The surface this binder covers is mostly helical, with exposed aromatic and aliphatic side chains bordered by charged and polar ones. It belongs to a 4-carboxymuconolactone decarboxylase from Nonomuraea. All the structures here are modelled, and every effect on binding is a judgment made by computation, with nothing measured.

The target sequence: MTEPAMETVDSFGMSAERQFADVWSRTVLTVRERRLLLLGLLVGQGLDQLTDVQLDVALRAGELSETELREVVVFLAHYAGWARGAILNDQVESLIERVRQARSDTTGPSG

The starting design, an 86-residue minibinder with three helices: GMTMEEVKEKALEILEERAENARKLFEKSNDEEKKKVIINAIGLLGGRASELMRKELPGITQEEIKEVLMELFREFMKRVKEILNQ

Backbone model:
Amino acid sequence: MTEPAMETVDSFGMSAERQFADVWSRTVLTVRERRLLLLGLLVGQGLDQLTDVQLDVALRAGELSETELREVVVFLAHYAGWARGAILNDQVESLIERVRQARSDTTGPSG
Amino acid sequence: GMTMEEVKEKALEILEERAENARKLFEKSNDEEKKKVIINAIGLLGGRASELMRKELPGITQEEIKEVLMELFREFMKRVKEILNQ
């Protein structure tokens, strides 16, 4: 049961699970800072589907605010390019609307 | 607040969410993309679980977090393997 399930990360002589556990247990960069780095990487690689998952979790978990996500769009449009920036903007605004709609639906019709 | 066992239980709930999301993404993914889906999910699971541990278990050491994450990622990969072999 201790076999590595992924073959992509044995280059350092460690199981993949140990390698990722090491990365995510470190404290010099916060989880939030690592999330921002990962968002930049995914947007830069055009991995839109994976970017969308990261944005959704970050917003719903409160790791990044709506305002911060919009700032990420502004910043990355300049470094990842306008085409990828436009896609990211659509993803962020769609996500914000979905989250706001979900919150409105759960608070009921009191106002 | 929470005990280590309660934290691990909550981390397993996060694991199940990430496994289900991975299952859905695999439907649209070739083999290379599946590897990226897995690595992406590990980062979401690791970030949420490590933050939960630091928040709920004051005094927990980096080494203790690493050990819990290693177990959690092994369980995640077991679940992923089951999904891929269904």
């Amino acid at each position: 049961m201790t076999e590595p399930a992924m073959e992509t990360v044995d280059s350092f002589g460690m199981s993949a699970e140990r390698q990722f556990a090491d990365v995510w247990s470190r404290t010099v960069l916060t989880v939030r800072e690592r999330r921002l780095l990962l968002l930049g990487l995914l947007v830069g690689q055009g991995l839109d589907q994976l970017t969308d998952v990261q944005l959704d979790v970050a917003l719903r978990a409160g790791e990044l605010s709506e305002t911060e996500l919009r700032e990420v769009v502004v910043f990355l449009a300049h470094y990842a390019g306008w085409a990828r920036g436009a896609i990211l903007n659509d993803q962020v605004e769609s996500l914000i609307e979905r989250v706001r709609q979900a919150r409105s639906d759960t608070t009921g019709p009191s106002g | 607040g929470m005990t280590m066992e309660e934290v691990k239980e909550k981390a397993l709930e996060i694991l199940e969410e990430r496994a289900e999301n991975a299952r859905k993404l695999f439907e649209k993914s070739n083999d290379e993309e599946k590897k990226k889906v897995i690595i992406n999910a590990i980062g979401l699971l690791g970030g949420r679980a490590s933050e939960l541990m630091r928040k709920e278990l004051p005094g927990i050491t980096q080494e203790e977090i690493k050990e819990v994450l290693m177990e959690l990622f092994r369980e995640f990969m077991k679940r992923v393997k089951e999904i891929l072999n269904q």

The binder's second helix lies against target residues including Phe20, Leu47, Leu50, Gln54 and Val57, while its third runs along the target helix from Glu17 to Ser25. Each mutant is compared with the baseline, meaning the best design so far.

## Positions 36 and 65

What happens when charges change on both of these helices? K36E+I65R replaces the binder's Lys36, which rests against target Leu47, and Ile65, which meets target Ser25. The pair is predicted to weaken binding and is dropped.

Both new residues keep the same partners, but binder Asn40 loses its hydrogen bond to target Gln54, and binder Glu51 leaves target Val31. The binder may have shifted, though neither replacement can be singled out.

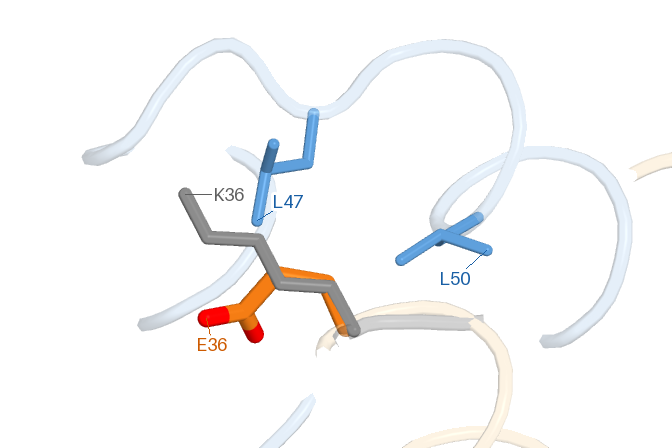
K36E beside target Leu47 and Leu50, with the old side chain in gray, the new one in orange and target residues in blue. The close-ups each come from a single predicted structure, whose polar contacts are dashed; some don't hold up in repeat predictions, and the text doesn't count them.

## Position 27

Does a charge reversal on the first helix matter? E27K replaces a glutamate with no lasting target contact. This mutant is predicted to bind far worse, so the starting design stays.

Lys27 makes no steady contact either. Elsewhere, binder Arg74 leaves target Glu17, while binder Ile38 and Leu44 reach target Phe12 and Val53. These shifts do not readily explain such a large loss.

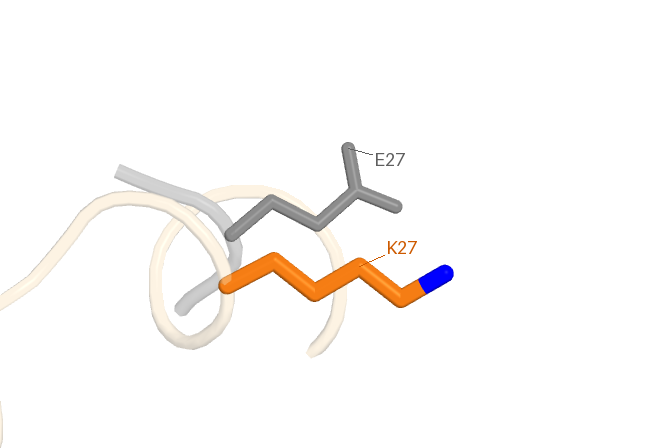
E27K with the old binder overlaid on the new pose and no target residue close enough to draw.

## Positions 35 and 36

What if neighboring lysines become hydrophobic? K35I+K36L changes the binder's Lys35, which has no regular partner, and Lys36, which touches target Leu47. The combination is predicted to strengthen binding and becomes the baseline.

Ile35 now reaches target Thr8, and Leu36 keeps the contact with Leu47. A leucine plausibly suits that nonpolar neighbor better than a lysine does, but the gain belongs to the pair.

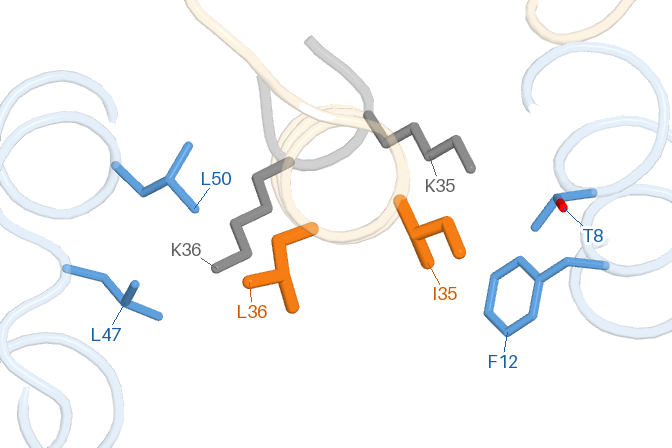
K35I+K36L with target Thr8, Phe12, Leu47 and Leu50.

## Position 48

Can leucine stand in for arginine beside nonpolar residues? R48L replaces a binder side chain that lies across target Val57 and Ala61. Predicted binding is much weaker, and Arg48 stays.

The mutant cannot be placed reliably on the target. Arginine may work here because its long stem covers nonpolar surface while its charged tip stays in water, an arrangement leucine cannot copy.

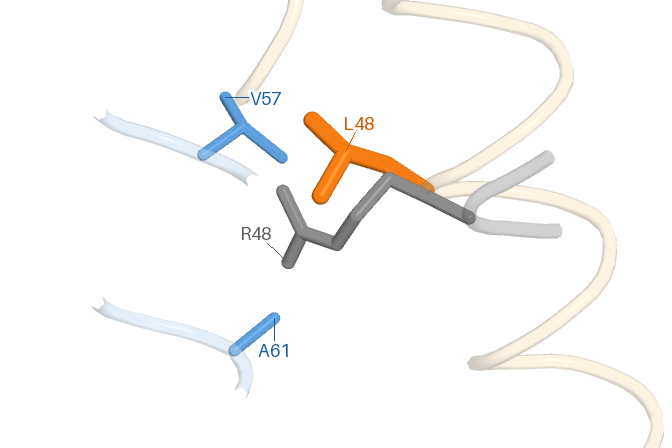
R48L next to target Val57 and Ala61.

## Position 75

What does removing a charge from the third helix do? E75I replaces a binder glutamate that makes no steady contact with the target. Predicted binding is essentially unchanged, and the replacement is not kept.

Ile75 also stays clear of the target. The only addition is a contact far along the chain, between binder Lys34 and target Ala5.

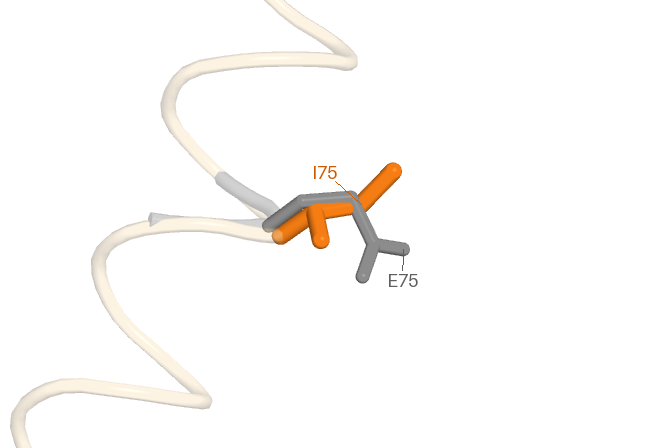
E75I, with no target residue near enough to show.

## Position 44

Is there room for a charge midway along the second helix? L44K replaces the binder leucine nestled against target Gln54 and Val57. It is predicted to weaken binding sharply and is discarded.

No dependable bound arrangement emerges. Lysine probably gives up the leucine's compact fit and brings a charge into a sheltered spot, where shedding water is costly.

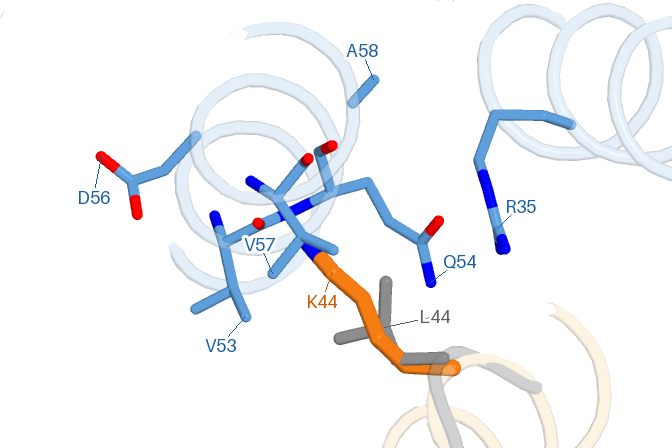
L44K overlaid on the baseline pose, among target Arg35, Val53, Gln54, Asp56 and Val57.

## Positions 34 and 38

How much do glancing contacts count? K34R+I38A changes the binder's Lys34 and Ile38, which just brush target Ala5 and Val9, respectively. The mutant is predicted to bind worse, leaving the baseline as it is.

Neither new residue holds a target contact, although binder Arg74 gains a salt bridge to target Glu17. Losing isoleucine's bulk could loosen this end of the interface, but its effect cannot be separated from that of K34R.

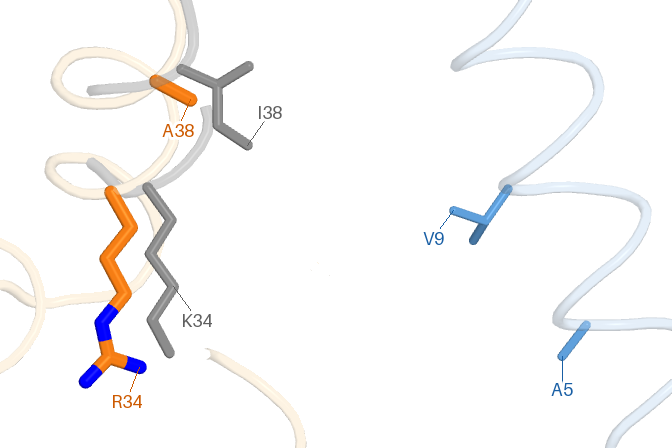
K34R+I38A near target Ala5 and Val9.

## Position 40

What comes of trading a small polar side chain for an aromatic one? N40Y replaces the binder's Asn40, which touches target Leu50 and Gln54 and hydrogen-bonds to the latter. Tyrosine is predicted to strengthen binding, and it joins K35I+K36L in the baseline.

Tyr40 reaches target Leu38 and Leu42, with a backbone hydrogen bond linking it to Gln54. The likely benefit is that its broad ring covers hydrophobic surface that asparagine could not reach.

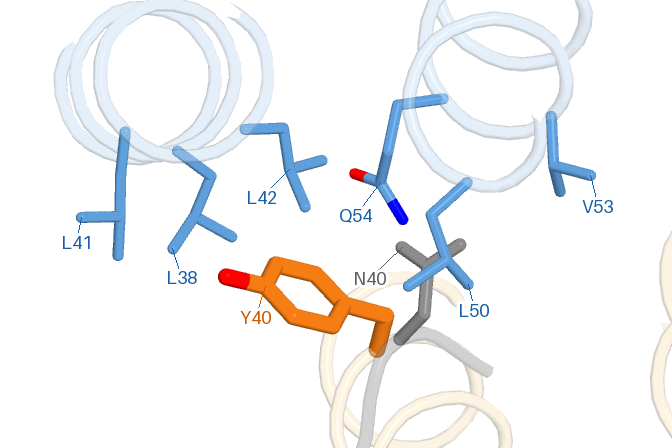
N40Y among target Leu38, Leu41, Leu42, Leu50, Val53 and Gln54.

## Positions 31 and 40

How does a different ring fare alongside a new isoleucine? D31I+Y40H replaces the binder's Asp31, which touches target Ala5, and Tyr40, which sits against target Leu38 and Leu42. Together they are predicted to weaken binding, so neither is adopted.

Ile31 has no stable partner. His40 meets target Leu42 and Leu50 but lacks the Leu38 contact and the bond to Gln54, and binder Ile35 and Lys81 lose contacts near the target's N-terminus. A smaller, more polar ring may suit the leucines less well, though D31I could also contribute.

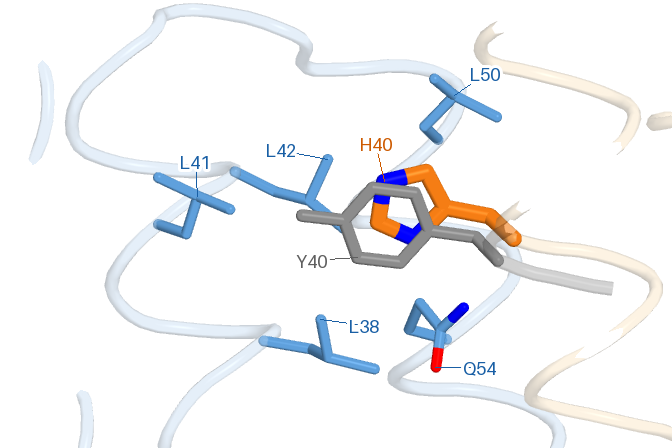
Y40H with target Leu38, Leu41, Leu42, Leu50 and Gln54.

## Position 70

Can arginine take over from methionine on the third helix? M70R replaces a binder residue lying against target Arg18 and Ala21. The prediction is for far worse binding, and Met70 is retained.

The model finds no convincing placement for this mutant. Repulsion from target Arg18 is a plausible cause, especially with the binder's Arg74 already nearby.

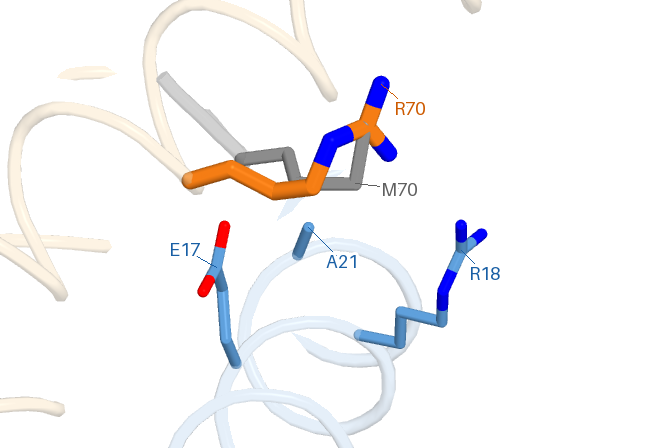
M70R beside target Glu17, Arg18 and Ala21.

## Positions 21 and 73

What follows when one side chain grows and another shrinks? N21R+F73V changes the binder's Asn21, which grazes target Val53, and Phe73, which contacts target Glu17, Phe20 and Ala21. Binding is predicted to weaken greatly, and the pair is set aside.

The bound position becomes uncertain. Valine would leave much of the ring's space empty, but the added arginine may be disruptive too.

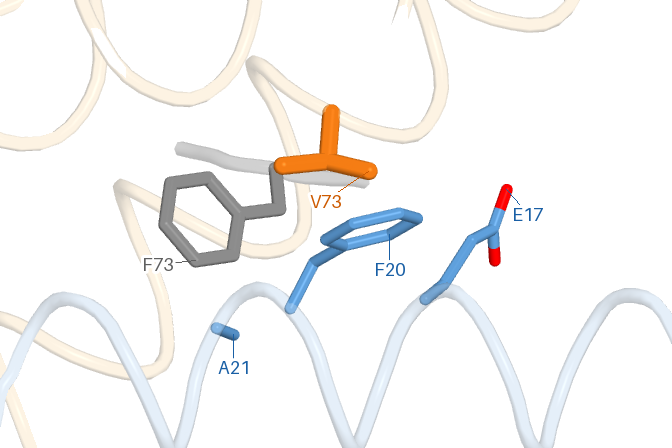
F73V facing target Glu17, Phe20 and Ala21.

## Position 29

What does a bulky residue do in the loop between the first two helices? S29W replaces a binder serine with no persistent target contact. This mutant is predicted to bind much worse and is not carried forward.

Its placement is too uncertain to read contacts from. Tryptophan might distort the loop or crowd the nearby target Gln49 and Leu50, but the cause is unresolved.

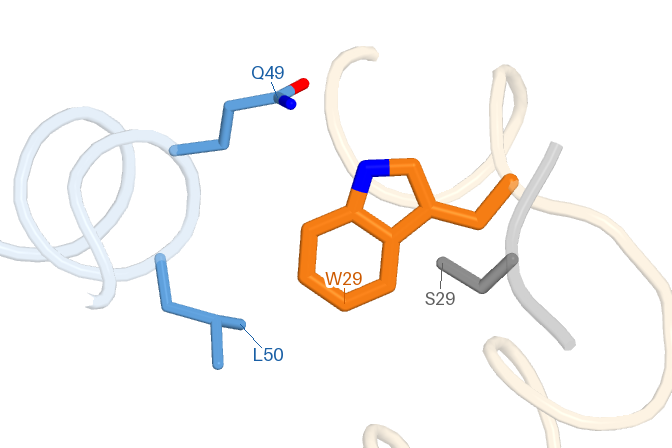
S29W overlaid on the baseline pose, near target Gln49 and Leu50.

## Position 70 with a ring

How does an aromatic residue compare with methionine? M70F again replaces the binder side chain that meets target Arg18 and Ala21. Predicted binding stays about level, so the baseline keeps Met70.

Phe70 contacts target Met14, Glu17 and Arg18, giving up Ala21. Taken with M70R, this suggests that the site accepts different hydrophobic shapes more readily than a positive charge.

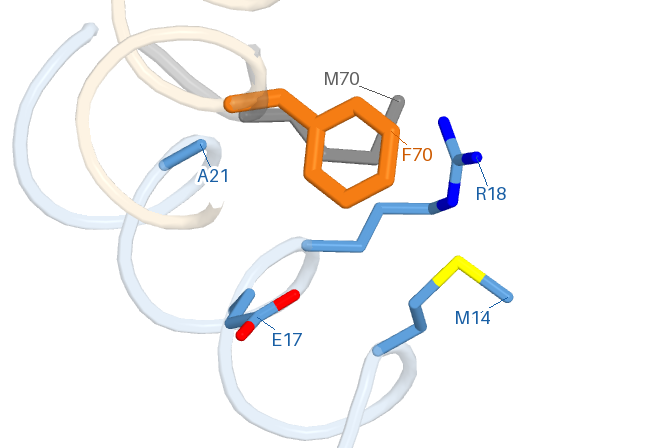
M70F with target Met14, Glu17, Arg18 and Ala21.

## Position 75 in a new background

What does E75I do now that the binder carries Tyr40? The glutamate it replaces still has no regular target partner. This time the mutant is predicted to bind better, and it becomes the baseline.

Ile75 makes no steady target contact. The backbone hydrogen bond between binder Tyr40 and target Gln54 disappears, as does the contact between binder Lys81 and target Val9. The contacts do not explain the gain, and the earlier neutral result cautions against making a rule of it.

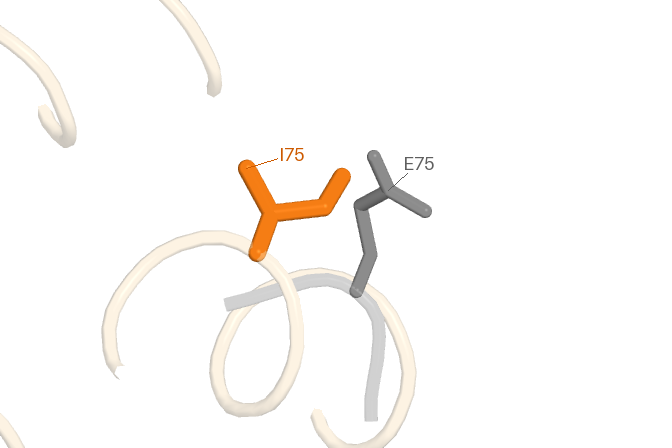
E75I, with no target residue within drawing range.

## Position 73

Can an aliphatic side chain do the job of a ring? F73L replaces only the binder's Phe73, which fits against target Glu17, Phe20 and Ala21. It is predicted to weaken binding severely, so phenylalanine stays.

As with the valine-containing mutant, no trustworthy complex emerges. Hydrophobicity alone appears insufficient, and the site probably needs the ring's size and flat face next to target Phe20.

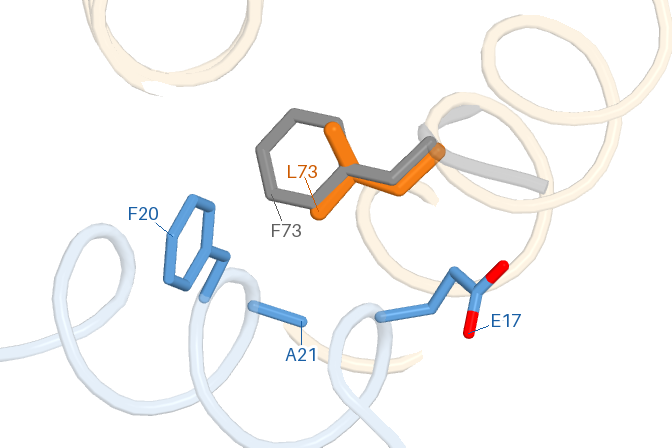
F73L against target Glu17, Phe20 and Ala21.

## Position 42

Does side-chain branching matter beside target Phe20? I42L swaps the binder isoleucine touching that ring for its isomer. The mutant is predicted to bind about as well, and the baseline holds.

Leu42 preserves the contact, suggesting that either shape will do. Binder Glu51 is also no longer close to the like-charged target Glu63, with no evident benefit.

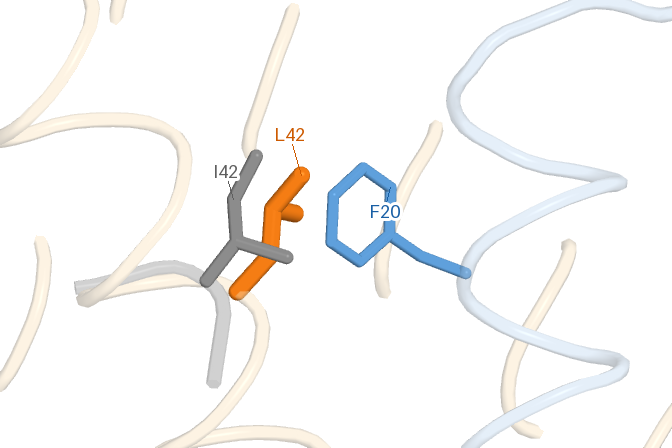
I42L next to target Phe20.

## Positions 18 and 51

What happens with a new ring and a shorter acid? R18Y+E51D replaces the binder's Arg18, which skims target Val53 and Val57, and Glu51, which touches target Val31 near target Glu63. There is little predicted change in binding, and neither replacement is kept.

Tyr18 settles against Val57, while Asp51 retains both the Val31 contact and the neighboring negative charge. Some contacts appear elsewhere, but binder Asn21 loses target Val53, so gains and losses may cancel.

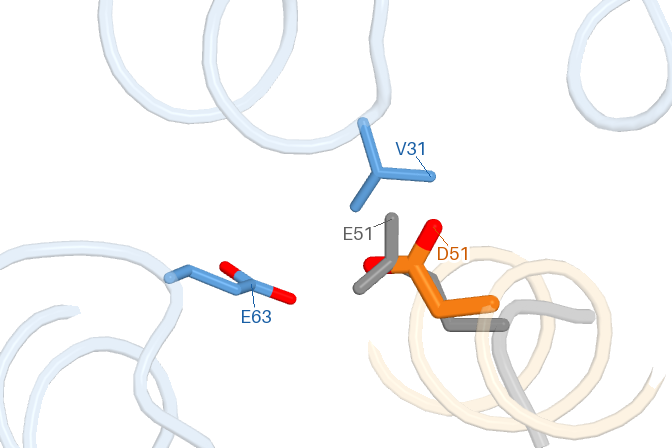
E51D with target Val31 and Glu63.

## Position 46

What does adding a side chain near the target's aromatics do? G46L replaces a binder glycine in faint contact with target Trp24. The mutant is predicted to bind far worse, and glycine remains.

Leu46 does contact target Phe20 and Trp24, and binder Gln62 gains a hydrogen bond to target Ser25. However, binder Lys66 and Phe73 both lose target Ala21. The leucine probably acts as a wedge, shifting the third helix out of its close fit.

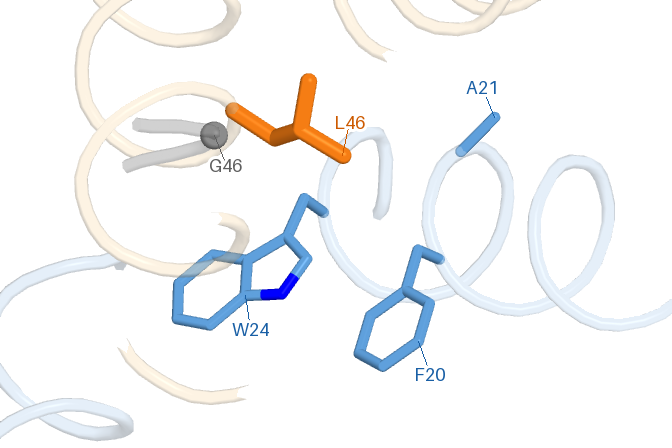
G46L beside target Phe20, Ala21 and Trp24.

## Position 81

Does the charge near the binder's C-terminus matter? K81E reverses it at a lysine that has no steady target contact in this baseline. Predicted binding hardly moves, and Lys81 stays.

Glu81 touches target Val9, and binder Glu51 is no longer near target Glu63. This peripheral position seems to tolerate either charge.

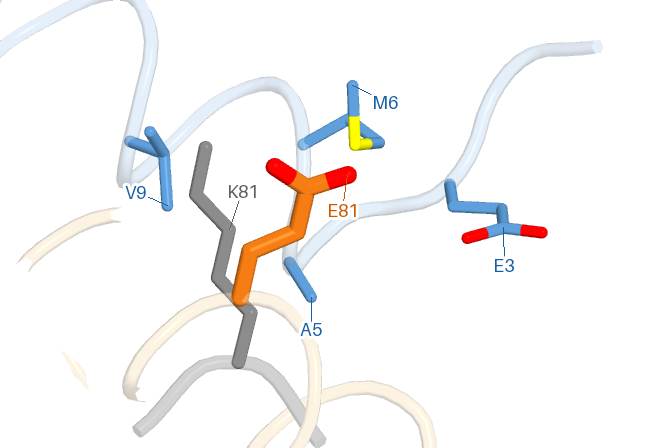
K81E near target Glu3, Ala5, Met6 and Val9.

## What this target wants

The best design carries K35I+K36L+N40Y+E75I. It has a confidently modelled interface and is predicted to bind far better than the starting design.

Its sequence: GMTMEEVKEKALEILEERAENARKLFEKSNDEEKILVIIYAIGLLGGRASELMRKELPGITQEEIKEVLMELFRIFMKRVKEILNQ

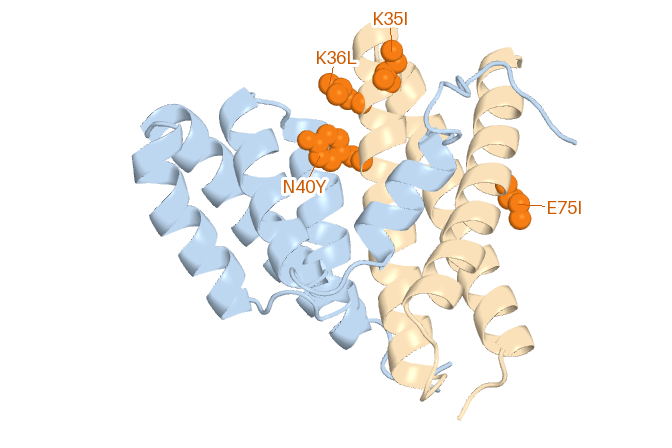
The whole final complex, with the target in pale blue, the binder in pale orange and side chains that differ from the start as orange spheres.

On the binder's second helix, the predictions favor tyrosine at 40 against target Leu38 and Leu42, leucine at 44 against Gln54 and Val57, and the long arginine at 48 over Val57. Hydrophobic residues at 35 and 36 are favored as a pair, with Leu36 meeting target Leu47. Either isoleucine or leucine serves at 42 beside target Phe20, while 46 does best left as glycine.

On the third helix, they favor phenylalanine at 73 against target Phe20 and an uncharged, hydrophobic residue at 70 beside target Arg18. Binder Leu69 against target Trp24, and the salt bridge from binder Lys66 to target Asp22, persist in the final design but were never varied. Isoleucine at 75 helps in only one of the backgrounds tried, for no clear reason.

The predictions argue against positive charge at binder positions 44 and 70, leucine in place of Arg48 or Phe73, and added bulk at 46. They also disfavor lysine at 27 and tryptophan at 29, where the original residues make no steady target contact. Covering more hydrophobic surface appears to help most when the existing close fit is left intact.